Designing a minibinder for a fungal-type protein kinase domain

The target is a fungal-type protein kinase domain-containing protein from Agaricomycetes, and its sequence here may cover just one domain.

Target: MTWSDSVVEQFSLVDLFTTDESDFYGPYNTLLFELFPANEHYQVSPQFKRITGSMDFTVLYIVSKRKVPVFFVEIKTYLALDKVSSRTEADDQMRKRFVEFASGSVPTPKLVGLSAMGTHFSIYELTTANNQLLPVRIIPDPRFLIDTAPKEQWSYDILDPAGEAKMREIVEEVKAMSVDLNP

Starting binder, 73 residues: MSRKEREELIPEVLKEFLKGVSEKRKKELKKKVGAEDLSDEEFAEKVVEQGMLGDVFTPEELKEIYKKLRKKQ

The predicted pose of the binder on its target:
Amino acid sequence: MTWSDSVVEQFSLVDLFTTDESDFYGPYNTLLFELFPANEHYQVSPQFKRITGSMDFTVLYIVSKRKVPVFFVEIKTYLALDKVSSRTEADDQMRKRFVEFASGSVPTPKLVGLSAMGTHFSIYELTTANNQLLPVRIIPDPRFLIDTAPKEQWSYDILDPAGEAKMREIVEEVKAMSVDLNP
Amino acid sequence: MSRKEREELIPEVLKEFLKGVSEKRKKELKKKVGAEDLSDEEFAEKVVEQGMLGDVFTPEELKEIYKKLRKKQ
């Protein structure tokens, strides 16, 4: 299966080097609606989140089935890939989001979230039984300057065949876990 | 040209940008990633591979680099 022409077109129309994250909000909204349609009882909700220690905001897309969060995406621009502090901040923000979700009840065996930078994405998975979040945080080594959020973590691209296949695999896993959320 | 194909041109565009940069400035740039002994091409490839364009170049230098990349559209 391939992305609809609309999804491909919307992502292709965004300037690769935009500094405005909101340029990606429309394309991701369309993508998430196609992946999680309302006729299957999903809702896609953008939430604006203040970046800790900043006057700036980021957008968290939360996918819920019948009001239960089952998936989320946090969006940054492609330029975030090219700066160590931006990748470190994105990693920290993802881990904060999982702490926030875990403080409530998570009824599924896993909660999955994506860190998106342009069309690239990194996959985070919280296993609820033991509160284990993957990928494991990289610990700095005082002997070397270590990048704790290396660029390779965002190696999937939704516009590549491998990235599309991976995204669809994740979505099917999320939907399978969500079947029993019929109140 | 696909977004991925344009991304693959970034090292070439960086190499071309560096031709217009003083030898003193090139040495400063390369020092930031421990690449003082690397050719311009090897340095450009390292910066892209490690995702450090925003750490190495000034905002003005990045604007010029992005301008050159946009011309490939």

The site includes the target's loop around D15, L16 and F17, the stretch from Y78 to R87, and H120, K151, D157 and D160. All structures are models, and every verdict on binding is computed from them, not measured. Each mutant is made from the best binder so far, called the reference. Mutated residues are always the binder's.

1. Does L53V/Y66W affect binding? L53 rests against the target's D82, with a hydrogen bond between their backbones, and Y66 lies against the target's F17 and L79. It seems to: predicted binding improves, and this mutant becomes the reference. V53 and W66 keep the same partners. The binder's E7 and I10 gain packing on the target's L16 and Y78 respectively, while its R70 leaves F17. The added packing may explain the gain, but neither mutation can be credited alone.

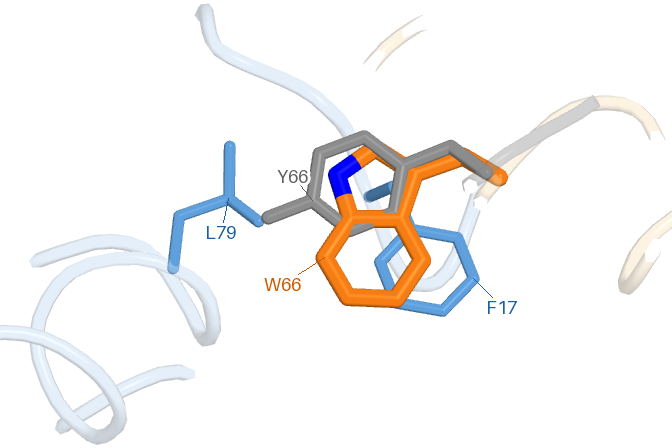
Y66W beside the target's F17 and L79, with the old side chain gray, the new one orange and target residues blue. Only one of the repeated predictions is pictured each time, with dashes for its possible hydrogen bonds; the text follows the consensus of the predictions, so the two can differ.

2. Is R6H/E7M/M52Q/G54M better than the reference, worse, or the same? R6 touches the target's L16, while E7 touches L16 and Y78 and hydrogen-bonds to H120. M52 meets the target's V84, and G54 bonds to D82's backbone. Far worse, by prediction, with no reliable placement of the binder. Methionine cannot replace E7's hydrogen bond, and it may be too bulky at 54, where the backbones meet.

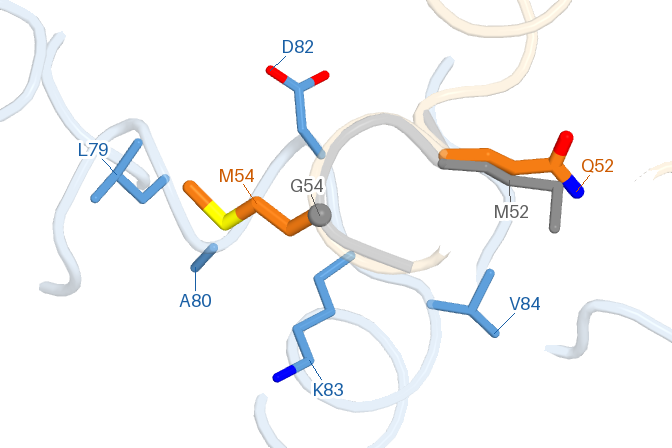
G54M and M52Q overlaid on the reference pose, near the target's D82, K83 and V84.

3. Is E49K/G51H/G54D/D55M worth making? E49 only grazes the target's K151. The backbones of G51 and G54 bond to the target's K83, R87 and D82, and D55 touches K83 and V84, bonding to V84's backbone. Probably not: predicted binding falls sharply, and the pose is uncertain. Replacing both glycines may disrupt the close backbone fit, and methionine lacks aspartate's hydrogen-bonding oxygens.

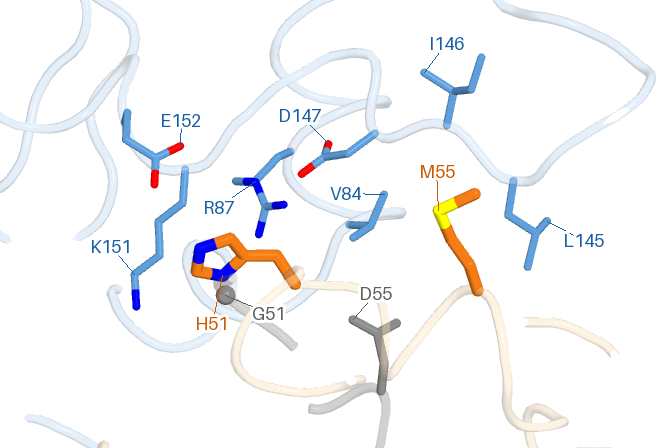
G51H and D55M, with target residues including V84, R87 and K151.

4. Does R3Q/G51V/M52L/R70F make the complex less stable? R3 bonds to the target's backbone at F11 and V14 and touches L16 and T119. G51 bonds to the target's K83 and R87, M52 touches V84, and R70 forms a salt bridge with D15. Yes, it is predicted to be much less stable, with no dependable pose. Losing the arginines' reach and charge could be responsible, as could crowding at 51.

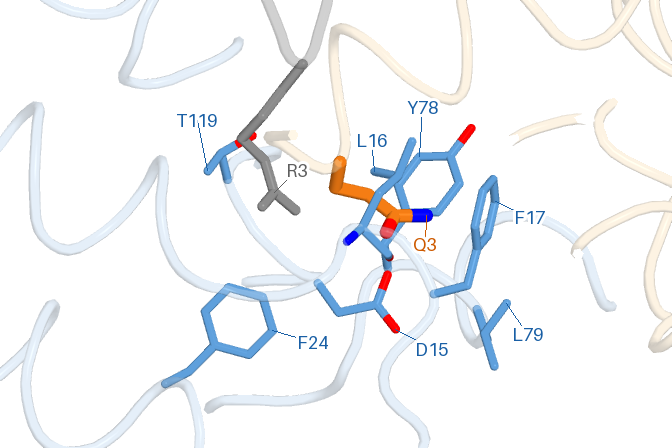
R3Q overlaid on the reference pose, near the target's D15, L16 and T119.

5. Does E49D/L69D change binding? E49 brushes the target's K151, and L69 lies against its F17. It seems to: predicted binding weakens greatly. Neither aspartate holds a steady contact, and the binder shifts, its R3 giving up the target's V14 and T119 and pairing with D157. A charge is a poor partner for F17's ring, making L69D the likelier cause, though it is not tested alone.

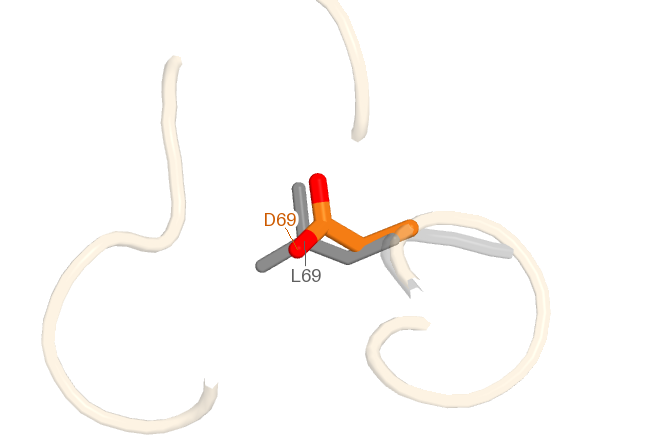
L69D, with the reference overlaid on the mutant's pose and no target residue close enough to draw.

6. How does V48R/W66D compare with the reference? V48's backbone bonds to the target's K151, and W66 covers its F17 and L79. It is predicted to be far worse. R48 keeps that bond, adds one to the target's Y78 and forms a salt bridge with D82, but sits near the positive K151. D66 still touches F17 and bonds to the target's backbone, yet loses L79 and approaches the negative D15. Repulsion and lost aromatic packing probably outweigh the new bonds.

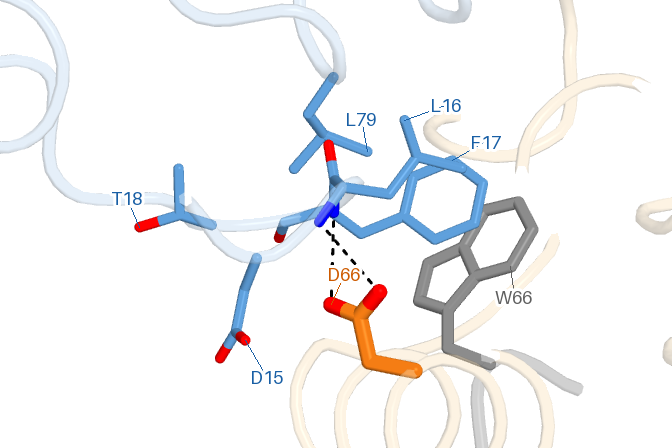
W66D, with target residues including D15, F17 and L79.

7. Is R6I/G20S/M52T/W66Y worthwhile? R6 touches the target's L16, G20 has no lasting partner, M52 meets V84, and W66 covers F17 and L79. Probably, yes: a gain is predicted, and this mutant becomes the reference. I6 packs against both L16 and F17, the restored Y66 keeps tryptophan's partners, and the binder's R70 returns to F17. S20 stays off the target, T52 only skims it, and the binder's R3, E7 and D55 shed some packing. Isoleucine's fit to the hydrophobic loop is a plausible explanation, but the four mutations share the result.

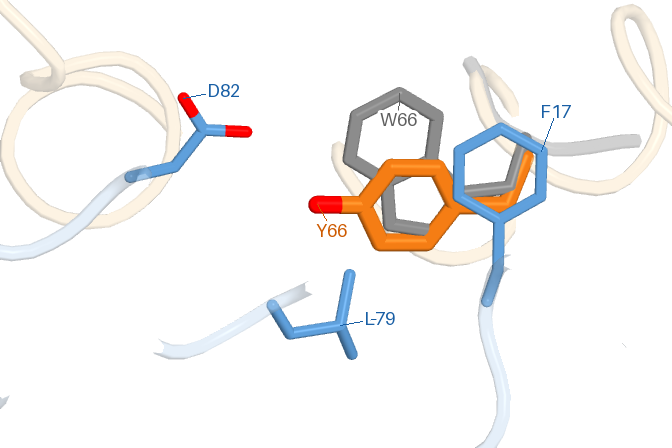
W66Y beside the target's F17, L79 and D82.

8. Does I10K/K46Y destabilize the association? I10 packs against the target's F17 and Y78, while K46 makes no persistent contact. Yes, predicted stability drops steeply, and no pose can be trusted. Placing a charge against these aromatic rings is probably costly, although K46Y may contribute.

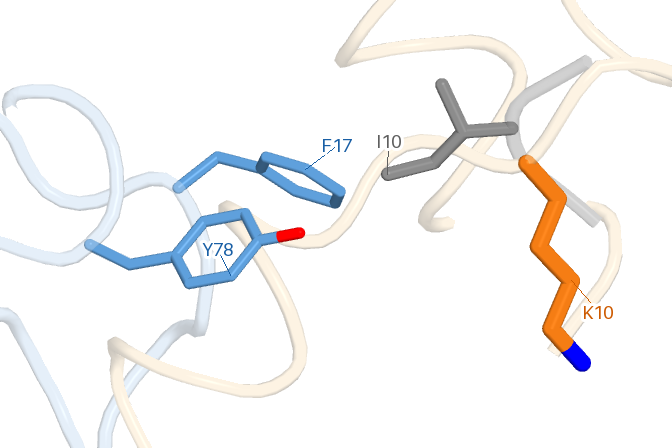
I10K overlaid on the reference pose, with the target's F17 and Y78.

9. Does I6F/D55Q make a difference? I6 touches the target's L16 and F17, and D55 touches K83 and bonds to V84's backbone. It seems to: predicted binding weakens. Q55 keeps its partners, but F6 retains only F17. The binder shifts, and its R3 leaves the target's F11 and V14 for Y78 and D82. The larger ring may displace the first helix, though the lost charge at 55 could also matter.

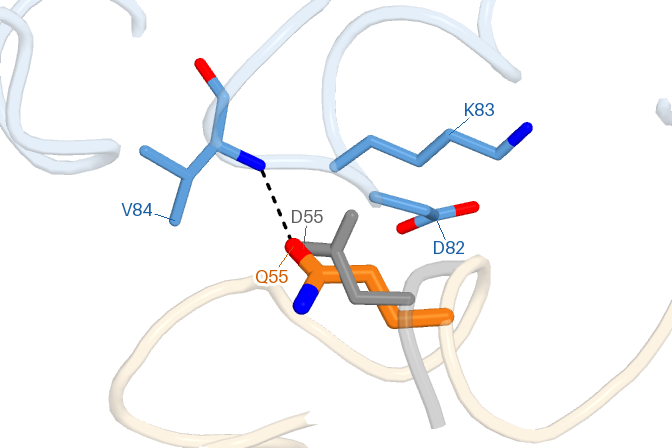
D55Q beside the target's D82, K83 and V84.

10. Is E7A/G51E/T52V/D55L better, worse, or the same? E7 touches the target's Y78 and bonds to H120, and G51 bonds to K83 and R87. T52 skims the target's D82 and V84, while D55 touches K83 and bonds to V84. Far worse, in the prediction, and the binder finds no convincing position. Alanine and leucine cannot make side-chain hydrogen bonds, and glutamate may not fit at 51.

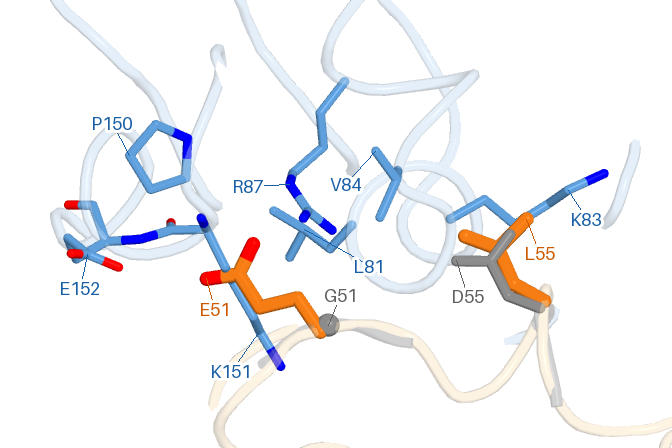
G51E and D55L overlaid on the reference pose, near the target's K83, V84 and R87.

11. Would R3A/E7R/Y66G/L69Q pay off? R3 holds the target's backbone at F11 and V14, E7 meets Y78 and H120, Y66 covers F17 and L79, and L69 also touches F17. Probably not: binding is predicted to fall heavily, and the pose is unresolved. Arginine at 7 might suit the target's nearby D157, but removing R3's bonds and much of the cover over F17 likely overwhelms any benefit.

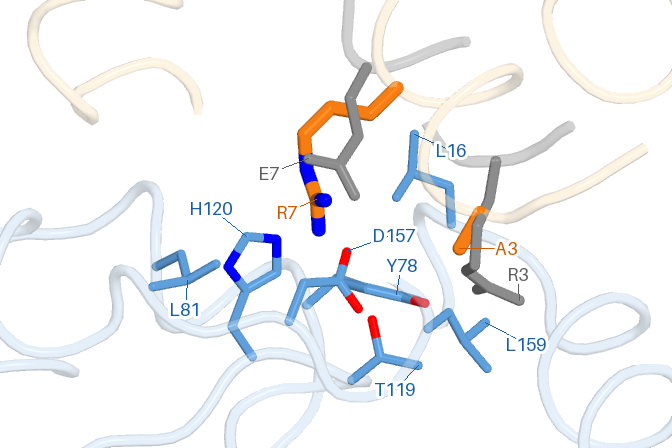
E7R and R3A, with target residues including L16, Y78, H120 and D157.

12. Is the complex less stable with I6V/V53I/D55A/R70M? I6 touches the target's L16 and F17, V53 meets D82, and D55 touches K83 and bonds to V84. R70 pairs with the target's D15 and touches F17. Yes, much less stable by prediction, with no credible pose. The first two mutations are conservative, so suspicion falls on the lost polar groups at 55 and 70.

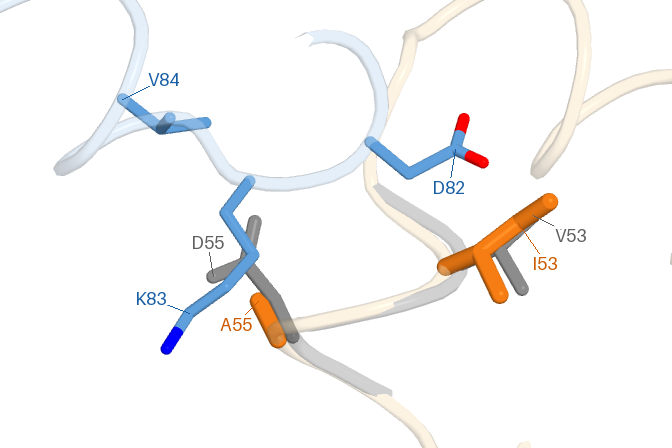
V53I and D55A overlaid on the reference pose, beside the target's D82, K83 and V84.

13. Does E7Q/Q50M/Y66Q/R70E alter binding? E7 meets the target's Y78 and H120, close to the like-charged D157, and Q50's backbone bonds to R87. Y66 covers the target's F17 and L79, and R70 pairs with D15. It seems to: predicted binding is much weaker. Q7 keeps the H120 bond without the repulsion, but M50 hardly reaches R87, Q66 trades packing for bonds to the target's backbone, and E70 faces D15 with the same charge. The binder's I6 and I10 lose packing too. Charge reversal and reduced hydrophobic contact probably dominate.

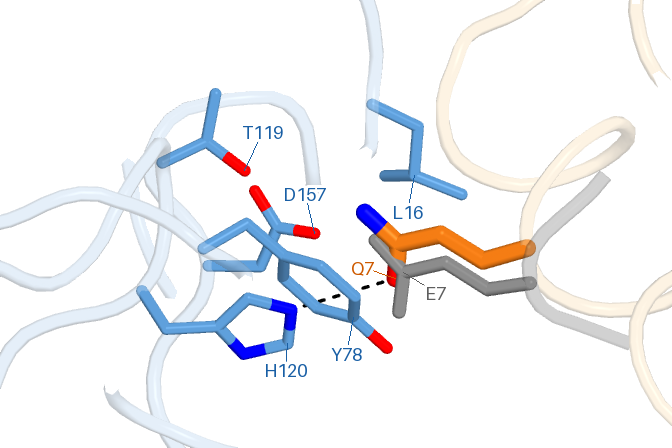
E7Q, with target residues including Y78, H120 and D157.

14. Where does E7Y/V53A/D55S/Y66K stand against the reference? E7 meets the target's Y78 and H120, V53 rests on D82, D55 meets K83 and V84, and Y66 covers F17 and L79. It is predicted to be far worse, and its placement is unreliable. Losing the ring at 66 may contribute, but these simultaneous changes leave the cause open.

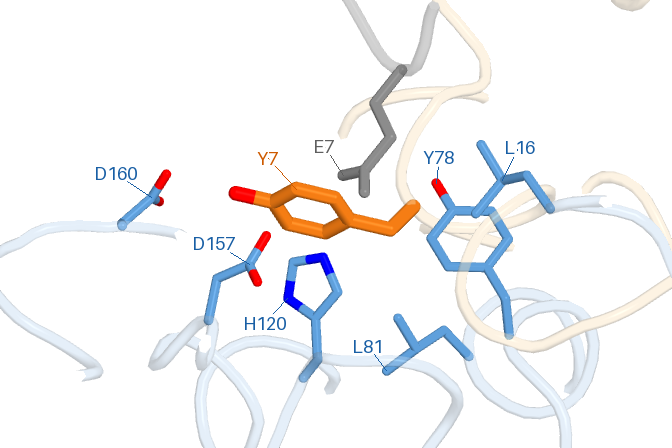
E7Y overlaid on the reference pose, near the target's Y78, H120 and D157.

15. Is I10K/L38I worth trying? I10 lies against the target's F17 and Y78, and L38 sits in a binder loop with no steady target partner. Probably not: a large loss is predicted, with no settled pose. Both mutants carrying I10K fare alike despite different companion mutations, strengthening the inference that lysine does not suit this position.

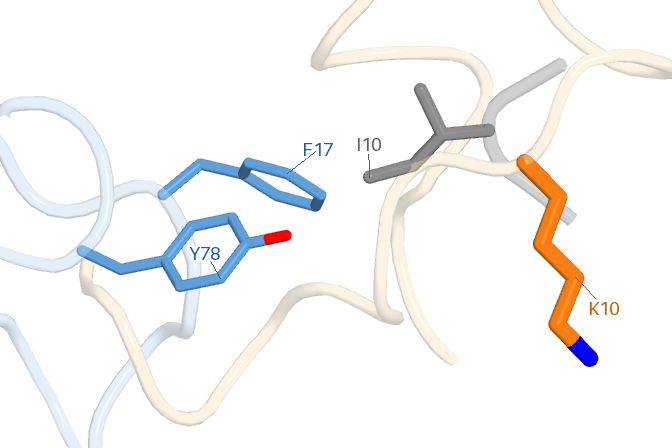
I10K overlaid on the reference pose, beside the target's F17 and Y78.

The best design is mutant 7, which differs from the start by R6I/G20S/M52T/L53V. Its modelled interface is confident, and it is predicted to bind far better than the starting binder.

Final binder: MSRKEIEELIPEVLKEFLKSVSEKRKKELKKKVGAEDLSDEEFAEKVVEQGTVGDVFTPEELKEIYKKLRKKQ

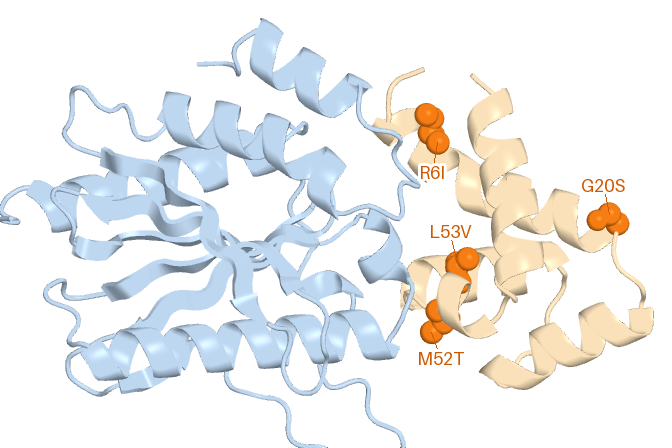
The final complex, with the target pale blue, the binder pale orange and side chains that differ from the start as orange spheres.

So what does this target want? The predictions favor hydrophobic cover over its L16, F17, Y78 and L79, supplied by isoleucines at binder positions 6 and 10, tyrosine or tryptophan at 66, and leucine at 69. They favor a close backbone fit along the target's D82 to R87, with binder glycines at 51 and 54 and valine at 53. Around these, they favor keeping the binder's polar links: R3 to the target's backbone, K4 to D160, E7 to H120, D55 to V84 and R70 to D15.

They disfavor charges at binder positions 10, 66 and 69, bulk in place of the two glycines, and acidic side chains facing the target's D15. Since every mutant combines mutations, these preferences remain inferences, and the warning against lysine at 10 is among the best supported.